The surface that this nanobody covered on the bacterial small ribosomal subunit protein bS20 was mostly helical, a small hydrophobic patch bordered by lysines and arginines. All structures and effects on binding described here were computed predictions, plausible perhaps, but never measured.

Target sequence: MAHSASAQKRVRQNEKRRMRNRAQRSALRKVVKTTVMTLSGQDAAGAEKQFRLAVKALDQEAARGLIHRNAAARSKSRLAKRLNALKKTAGGK

Starting nanobody: QLQLVESGGGLVQAGGSMRLSCAASRNVAPDVLGWHRQAPGKQRELVAKILDTNTDYADSVKGRFTISRDNTKNTVYLQMNSLKVEDTAVYYCAAIDDEGFNLYWGQGTQVTVSS

This is the structural model for those sequences.
Amino acid sequence: MAHSASAQKRVRQNEKRRMRNRAQRSALRKVVKTTVMTLSGQDAAGAEKQFRLAVKALDQEAARGLIHRNAAARSKSRLAKRLNALKKTAGGK
Amino acid sequence: QLQLVESGGGLVQAGGSMRLSCAASRNVAPDVLGWHRQAPGKQRELVAKILDTNTDYADSVKGRFTISRDNTKNTVYLQMNSLKVEDTAVYYCAAIDDEGFNLYWGQGTQVTVSS
């Protein structure tokens, strides 16, 4: 039986960590969703700024282990493709 | 599947106001909602977007347009004030779902601003 103060502390720390991780995943999804919506517009400069924020967030969360590095790479690639398409059309077409 | 239906468009005089509505077929509280517009001969442009309480606007409409949402009605709105002739366009509602990459569009509603 785990009645010790040490075991109870580990339970509280694990719950705090789990809640932090959920919040961080939610924040990351929000950054990605915001970026996709911006990329569906025609403001290439604003979209590039938002893309850089999303790349930074994806890289940070992959480094922290919140998401797998392959998932971060796939997301960055999808966003980059959308940015490149936007730059072609927003360049005066 | 998410369906979006815009309404509230029509003819309005310059300087006037109009409110567009976009009814969603399901709860869109976790989604990013936005309004785009396409003027004749121009490409579709993002006008406003909202996620939770965070809003953002194109420079051309800042201070004149307000995006808002009513999650109890699964509806997002665009309040357009101080309308100008150059605001004439078909306005489209768009959504990005919680997964982050599924983009949904409505059929559009025409806004015509006369001088």

Residues are numbered sequentially along each chain, without an antibody numbering scheme. In the starting model, target Met37 lay against binder Val32 of CDR1, Leu46 of the framework, Lys49 of CDR2, and Ala94 and Ile96 of CDR3. Binder Asp52 and Asp98 formed salt bridges with target Lys30 and Lys33, respectively. Each design was built from, and compared with, the best one so far, called the baseline.

With Ile96 to Trp in CDR3, the predicted hold of the binder on the target loosened greatly. Isoleucine had rested against target Lys33, Val36 and Met37, whereas the variant could not be placed reliably. The rigid indole was probably too large for a space that had accommodated an aliphatic chain.

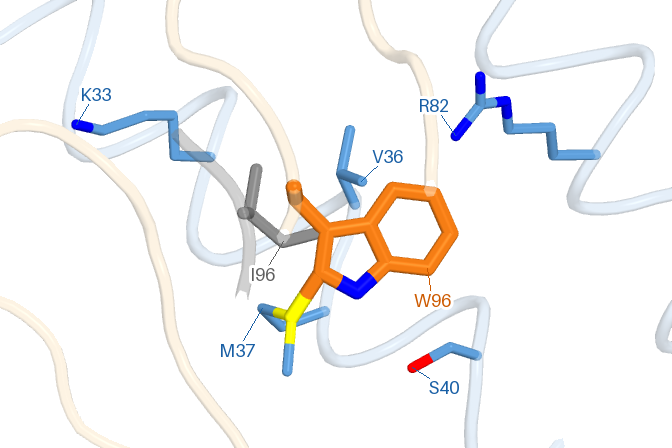
Ile96 to Trp, with the old side chain in gray, the new in orange, and target residues, including Lys33, Val36 and Met37, in blue. These views use one predicted model apiece and draw its polar contacts as dashes; the text counts only contacts that most of the models share.

The variant combining Asp97 to Arg and Leu103 to Asn, both in CDR3, lost much of its predicted affinity. The original residues had only grazed target Lys33 and Ser40, respectively, yet no dependable binding mode remained. A positive charge near the lysine may have been unfavorable, although the loss of the hydrophobic leucine could also have mattered.

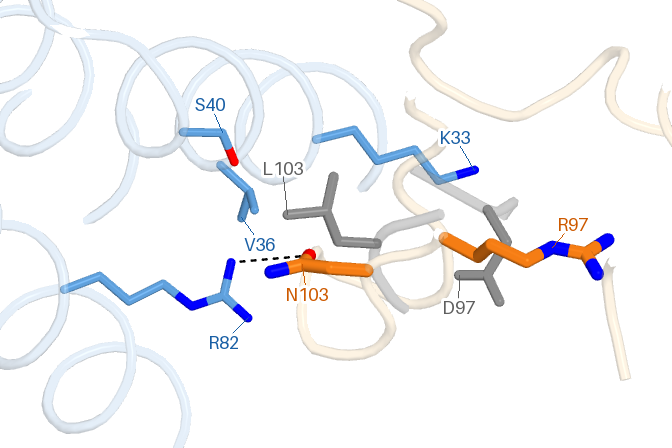
Asp97 to Arg and Leu103 to Asn, with target Lys33, Val36, Ser40 and Arg82.

Leu33 to Pro, when placed in CDR1 of the baseline, shifted modelled binding unfavorably. Leucine had made only marginal contact with target Met37, which hardly explained why the complex became uncertain. Proline restricts the backbone and lacks an amide hydrogen, so it may have distorted the segment carrying binder Val32.

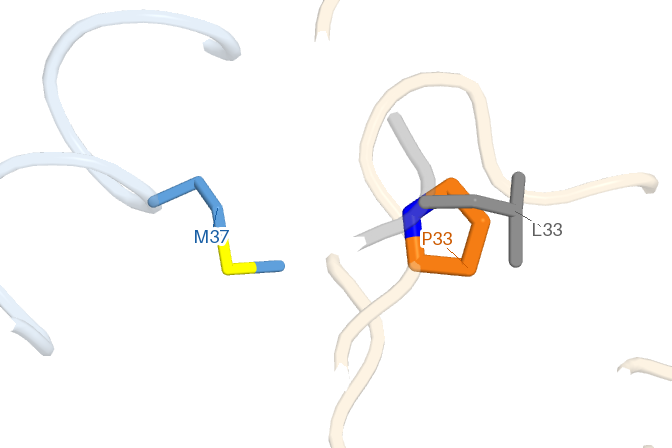
Leu33 to Pro, with target Met37.

In predicted binding, the Gly34 to Glu variant of CDR1 was severely impaired. Glycine had lain just within reach of target Met37, and with glutamate no convincing complex formed. A charged side chain would presumably have found little room or hydration beside the methionine.

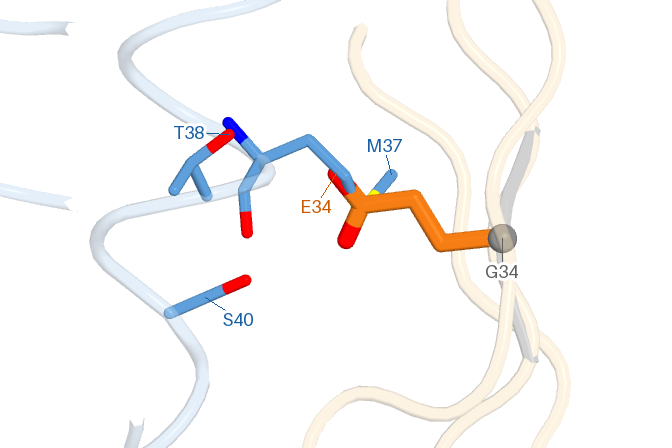
Gly34 to Glu, laid onto the baseline pose, with target Met37, Thr38 and Ser40.

For Ile96 to His, Asp97 to Glu and Gly100 to Arg together in CDR3, computed binding was far lower. Isoleucine's packing on the hydrophobic patch, and the light contacts of the other two residues around target Lys33, gave way to an ill-defined interface. A polar ring at position 96 and an arginine facing a basic surface were both plausible causes.

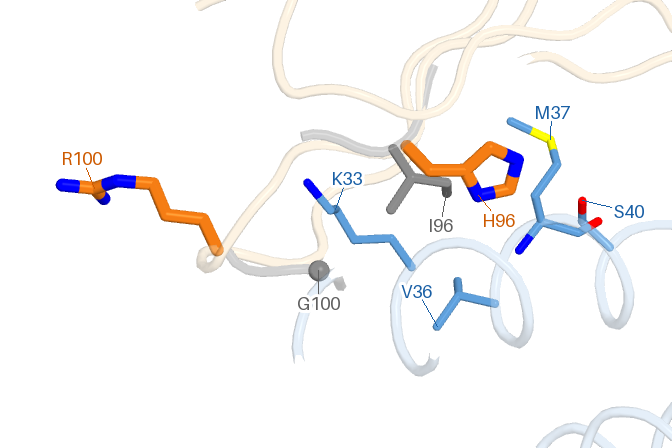
Ile96 to His and Gly100 to Arg, laid onto the baseline pose, with target Lys33, Val36 and Met37.

A design with Val32 to Leu in CDR1 and Asp98 to Gln in CDR3 was built from the baseline, and it was predicted to be the weaker binder. Valine had packed against target Lys33 and Met37, while aspartate had paired with that lysine. The new geometry was uncertain, but neutral glutamine could not preserve a salt bridge, and leucine may have fitted less neatly.

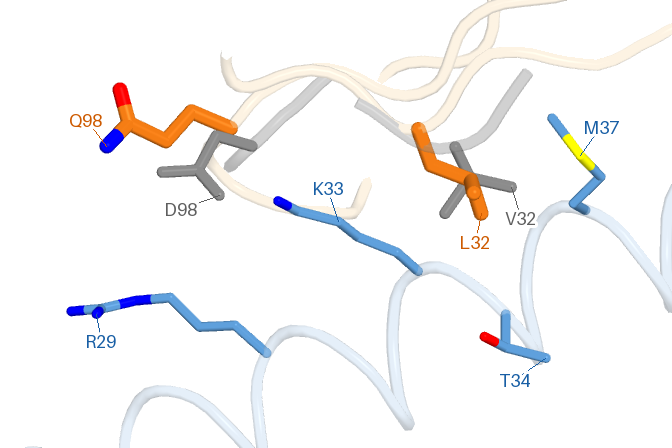
Val32 to Leu and Asp98 to Gln, with target Arg29, Lys33, Thr34 and Met37.

With Asp98 to Tyr and Leu103 to Ser in CDR3, the binder's modelled grip slackened sharply. The substitutions removed a carboxylate partner of target Lys33 and a side chain that had brushed target Ser40, leaving no trustworthy pose. The missing charge was a likely contributor, though it was not tested alone.

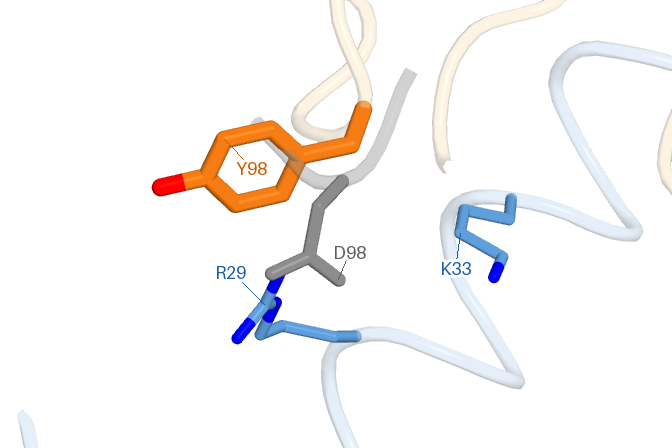
Asp98 to Tyr, with target Arg29 and Lys33.

The variant carrying Leu33 to Asp, Asp52 to Tyr and Asp98 to Thr, one in each CDR, suffered a large loss of predicted affinity. It lacked the aspartates that had paired with target Lys30 and Lys33, and its position on the target was unresolved. The new aspartate, replacing a leucine near target Met37, evidently did not compensate.

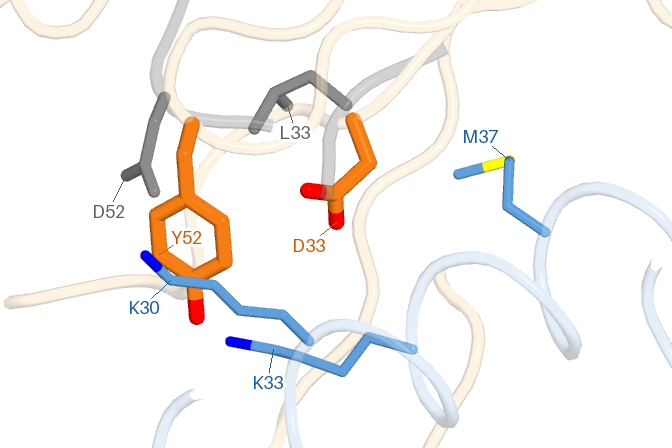
Asp52 to Tyr and Leu33 to Asp, laid onto the baseline pose, with target Lys30, Lys33 and Met37.

Ala94 to Ile, introduced at the start of CDR3, moved computed binding in the unfavorable direction. The alanine methyl had sat against target Met37, but the variant had no well-defined fit. Added hydrophobic surface helps only where there is room, and here there was probably little.

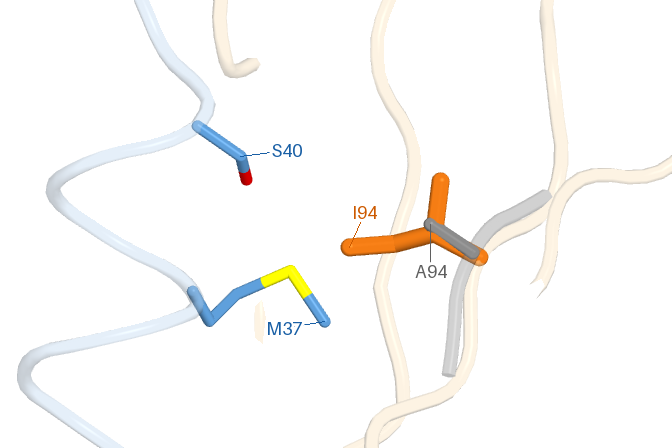
Ala94 to Ile, laid onto the baseline pose, with target Met37 and Ser40.

As for predicted binding, the design with Ala95 to Arg and Gly100 to Thr in CDR3 was improved, and it became the baseline. Position 95 still only skimmed target Met37, while position 100 exchanged faint contacts with target Val32, Lys33 and Val36 for one with Arg82. Elsewhere, binder Asn102 gained a hydrogen bond to target Arg82, and binder Leu46 and Phe101 gained packing on target Gly41 and Lys33, respectively. Binder Gln43, Arg44 and Ala94 lost contacts. The benefit thus seemed to come from a resettled interface and could be assigned to neither substitution alone.

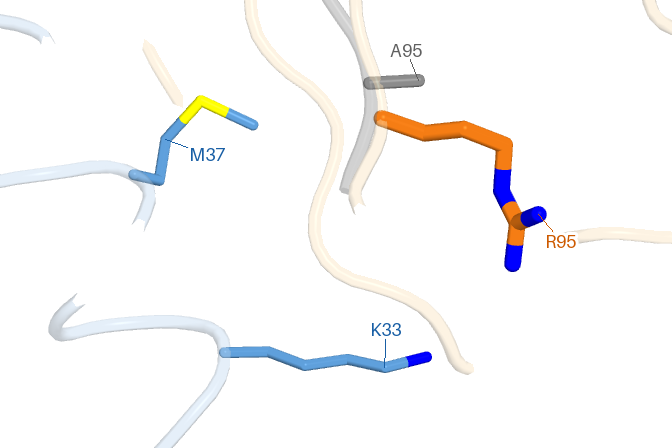
Ala95 to Arg, with target Lys33 and Met37.

For Asp31 to Tyr with Val32 to Ala in CDR1, expected binding was much lower. In the new baseline, the aspartate had formed a salt bridge with target Lys33, and the valine had met target Lys33, Thr34 and Met37. The variant could not be positioned with confidence, perhaps because charge pairing and nonpolar packing were reduced together.

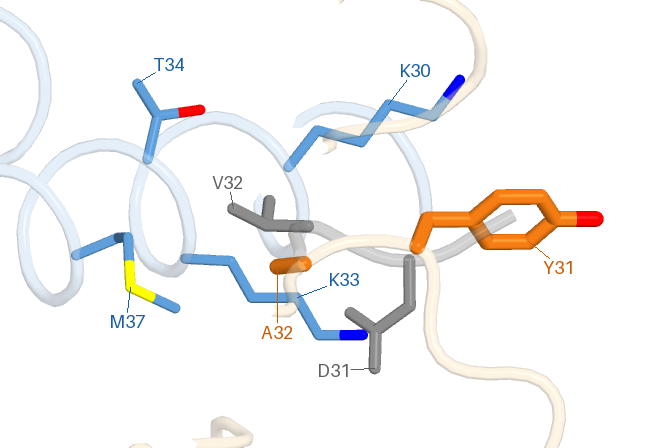
Asp31 to Tyr and Val32 to Ala, with target Lys30, Lys33, Thr34 and Met37.

A design combining Leu33 to Phe in CDR1, Leu51 to Glu in CDR2 and Phe101 to Gln in CDR3 was modelled as by far the weaker binder. Position 33 stayed at the fringe of target Met37, and Glu51 kept the contact with target Lys30 while adding a salt bridge to Lys33. Gln101 made only glancing contacts where phenylalanine had packed on target Arg29, Val32 and Lys33 and made a backbone hydrogen bond with Arg82. Whichever substitution was responsible, an extra ion pair did not offset it.

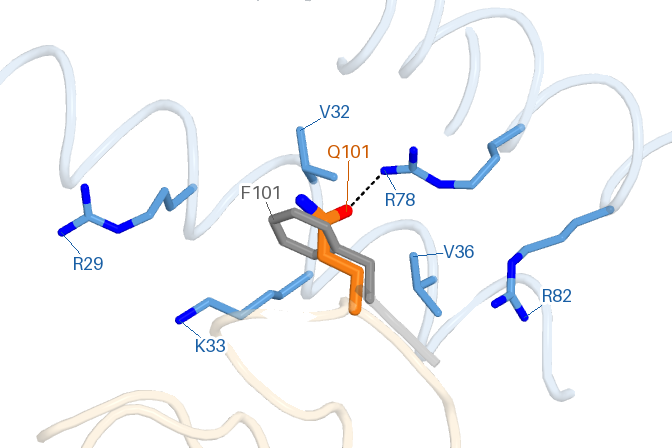
Phe101 to Gln, with target Arg29, Val32, Lys33, Val36, Arg78 and Arg82.

With Ile96 to Tyr, the predicted hold on the target loosened drastically. Isoleucine's contacts with target Lys33, Val36 and Met37 again gave way to an uncertain complex. As with tryptophan, an aromatic ring appeared too bulky for this CDR3 site.

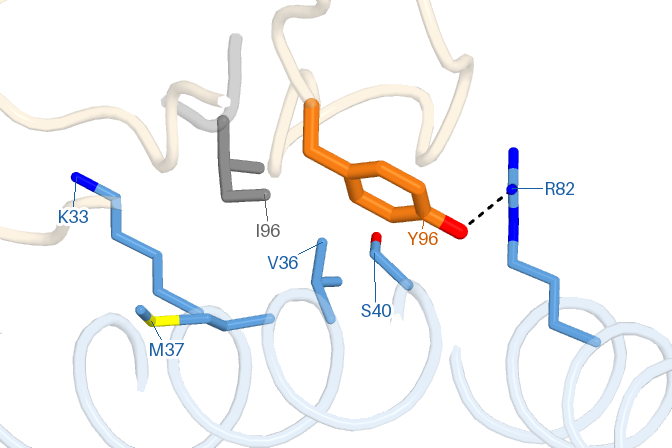
Ile96 to Tyr, with target residues including Lys33, Val36 and Met37.

The Ile96 to Val variant gained predicted affinity and was carried forward. Although one methylene smaller, valine still packed against target Lys33, Val36 and Met37. Binder Pro30 and Leu51 picked up contacts with target Lys33, and binder Gln43 with target Gln42. Losses included the salt bridge of binder Asp31 and the backbone hydrogen bond of binder Phe101. The smaller branched chain may have let the surrounding loops seat more comfortably.

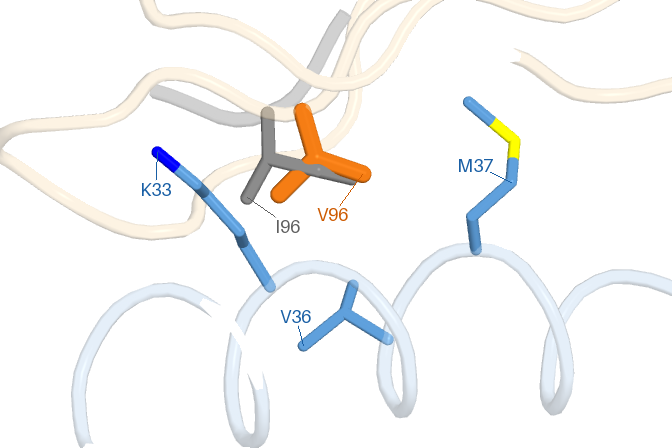
Ile96 to Val, with target Lys33, Val36 and Met37.

Thr100 to Ala, when placed in this baseline, left computed binding about where it was. Threonine had scarcely reached target Arg78, and alanine made no lasting contact, suggesting that this CDR3 side chain contributed little directly. Threonine was retained.

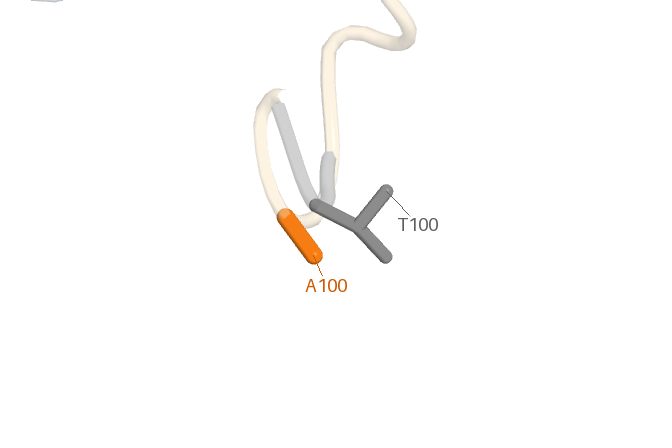
Thr100 to Ala, with no target residue close enough to be drawn.

In modelled binding, the design with Pro30 to Asn in CDR1 and Arg95 to Ala and Phe101 to Ala in CDR3 was improved, and it became the baseline. Asn30 kept the backbone hydrogen bond to target Lys33, and position 95, restored to alanine, remained marginal to target Met37. Ala101 gave up the ring's packing on target Arg29, Val32 and Lys33 for slight contacts. These changes did not explain the gain, but they showed that both Arg95 and Phe101 were dispensable in this combination.

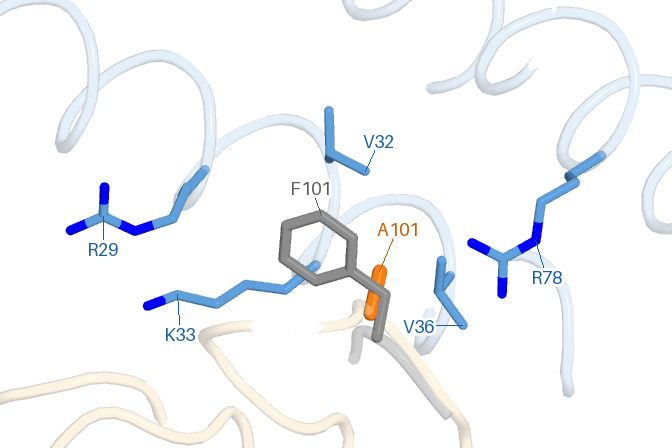
Phe101 to Ala, with target Arg29, Val32, Lys33, Val36 and Arg78.

For Val32 to Ala in CDR1 with Asn102 to Tyr and Leu103 to Glu in CDR3, predicted binding was lower. Glu103 replaced leucine's packing on target Arg82 with a salt bridge and also hydrogen-bonded to target Ser40. However, binder positions 32 and 94 no longer packed on target Met37, Tyr102 lacked asparagine's hydrogen bond to target Arg78, and binder His36 lost its bond to target Ser40. Together, these losses apparently outweighed the new polar contacts.

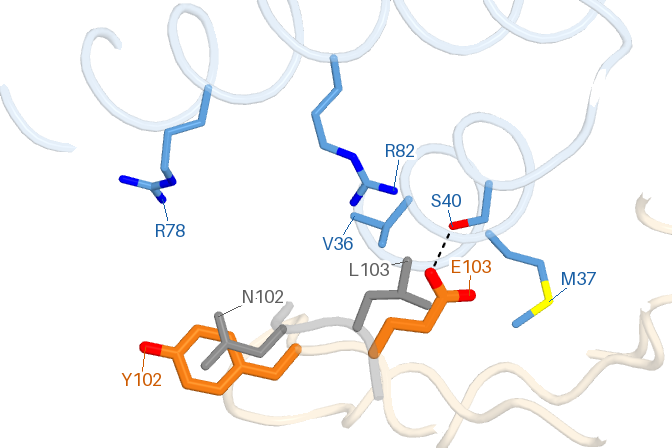
Asn102 to Tyr and Leu103 to Glu, with target residues including Ser40, Arg78 and Arg82.

The Thr100 to Gln variant was built from the same baseline and was predicted to be neither appreciably stronger nor weaker. The hydrogen bond from this CDR3 position to target Arg78 persisted, as suited a backbone interaction, although binder Asp98 lost its packing against target Lys33. Threonine stayed in place.

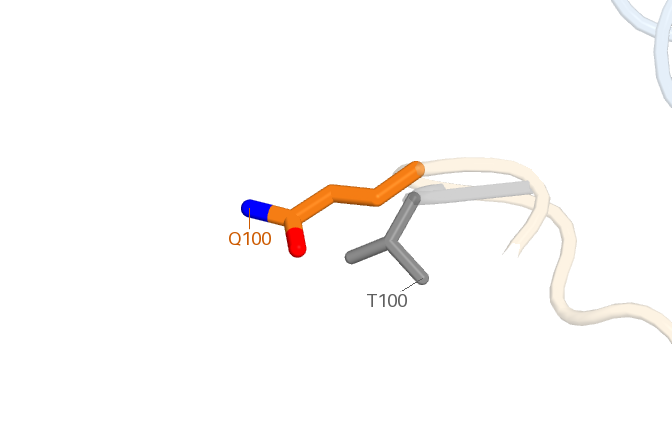
Thr100 to Gln, shown without target residues.

The best design overall therefore differed from the start by Pro30 to Asn, Ile96 to Val, Gly100 to Thr and Phe101 to Ala. It was predicted to bind far better than the starting nanobody, with a confidently modelled interface.

Final nanobody: QLQLVESGGGLVQAGGSMRLSCAASRNVANDVLGWHRQAPGKQRELVAKILDTNTDYADSVKGRFTISRDNTKNTVYLQMNSLKVEDTAVYYCAAVDDETANLYWGQGTQVTVSS

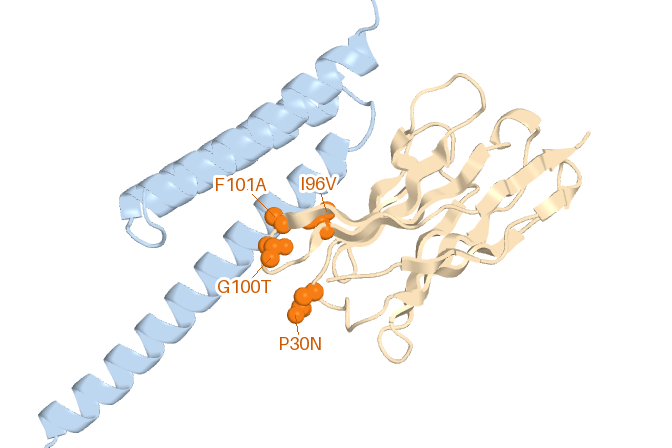
The final complex, with the target in pale blue, the binder in pale orange, and side chains that differ from the start as orange spheres.

The predictions favored a binder that met target Val36 and Met37 with compact nonpolar side chains. Valine did best of the residues tried at binder position 96, alanine surpassed isoleucine at 94, and every design that replaced binder Val32 fared worse, though always alongside other substitutions. Binder Leu46 and Lys49 completed the setting of the methionine, while framework His36 and Trp105 covered target Ser40; none of these was varied.

At the basic rim, the favored arrangement paired binder Asp52 with target Lys30 and binder Asp98 with target Arg29 and Lys33, with binder Leu51 lying against both lysines. Binder Asn102 hydrogen-bonded to target Arg78, and binder Leu103 rested on target Arg82. Support for these rim residues came only from contacts and combined substitutions. Binder position 100 accepted threonine, alanine or glutamine, and 101 could be small. The predictions argued against rings at binder position 96, added bulk at 94, glutamate at 34, proline at 33, and giving up established aspartates or packing for new salt bridges.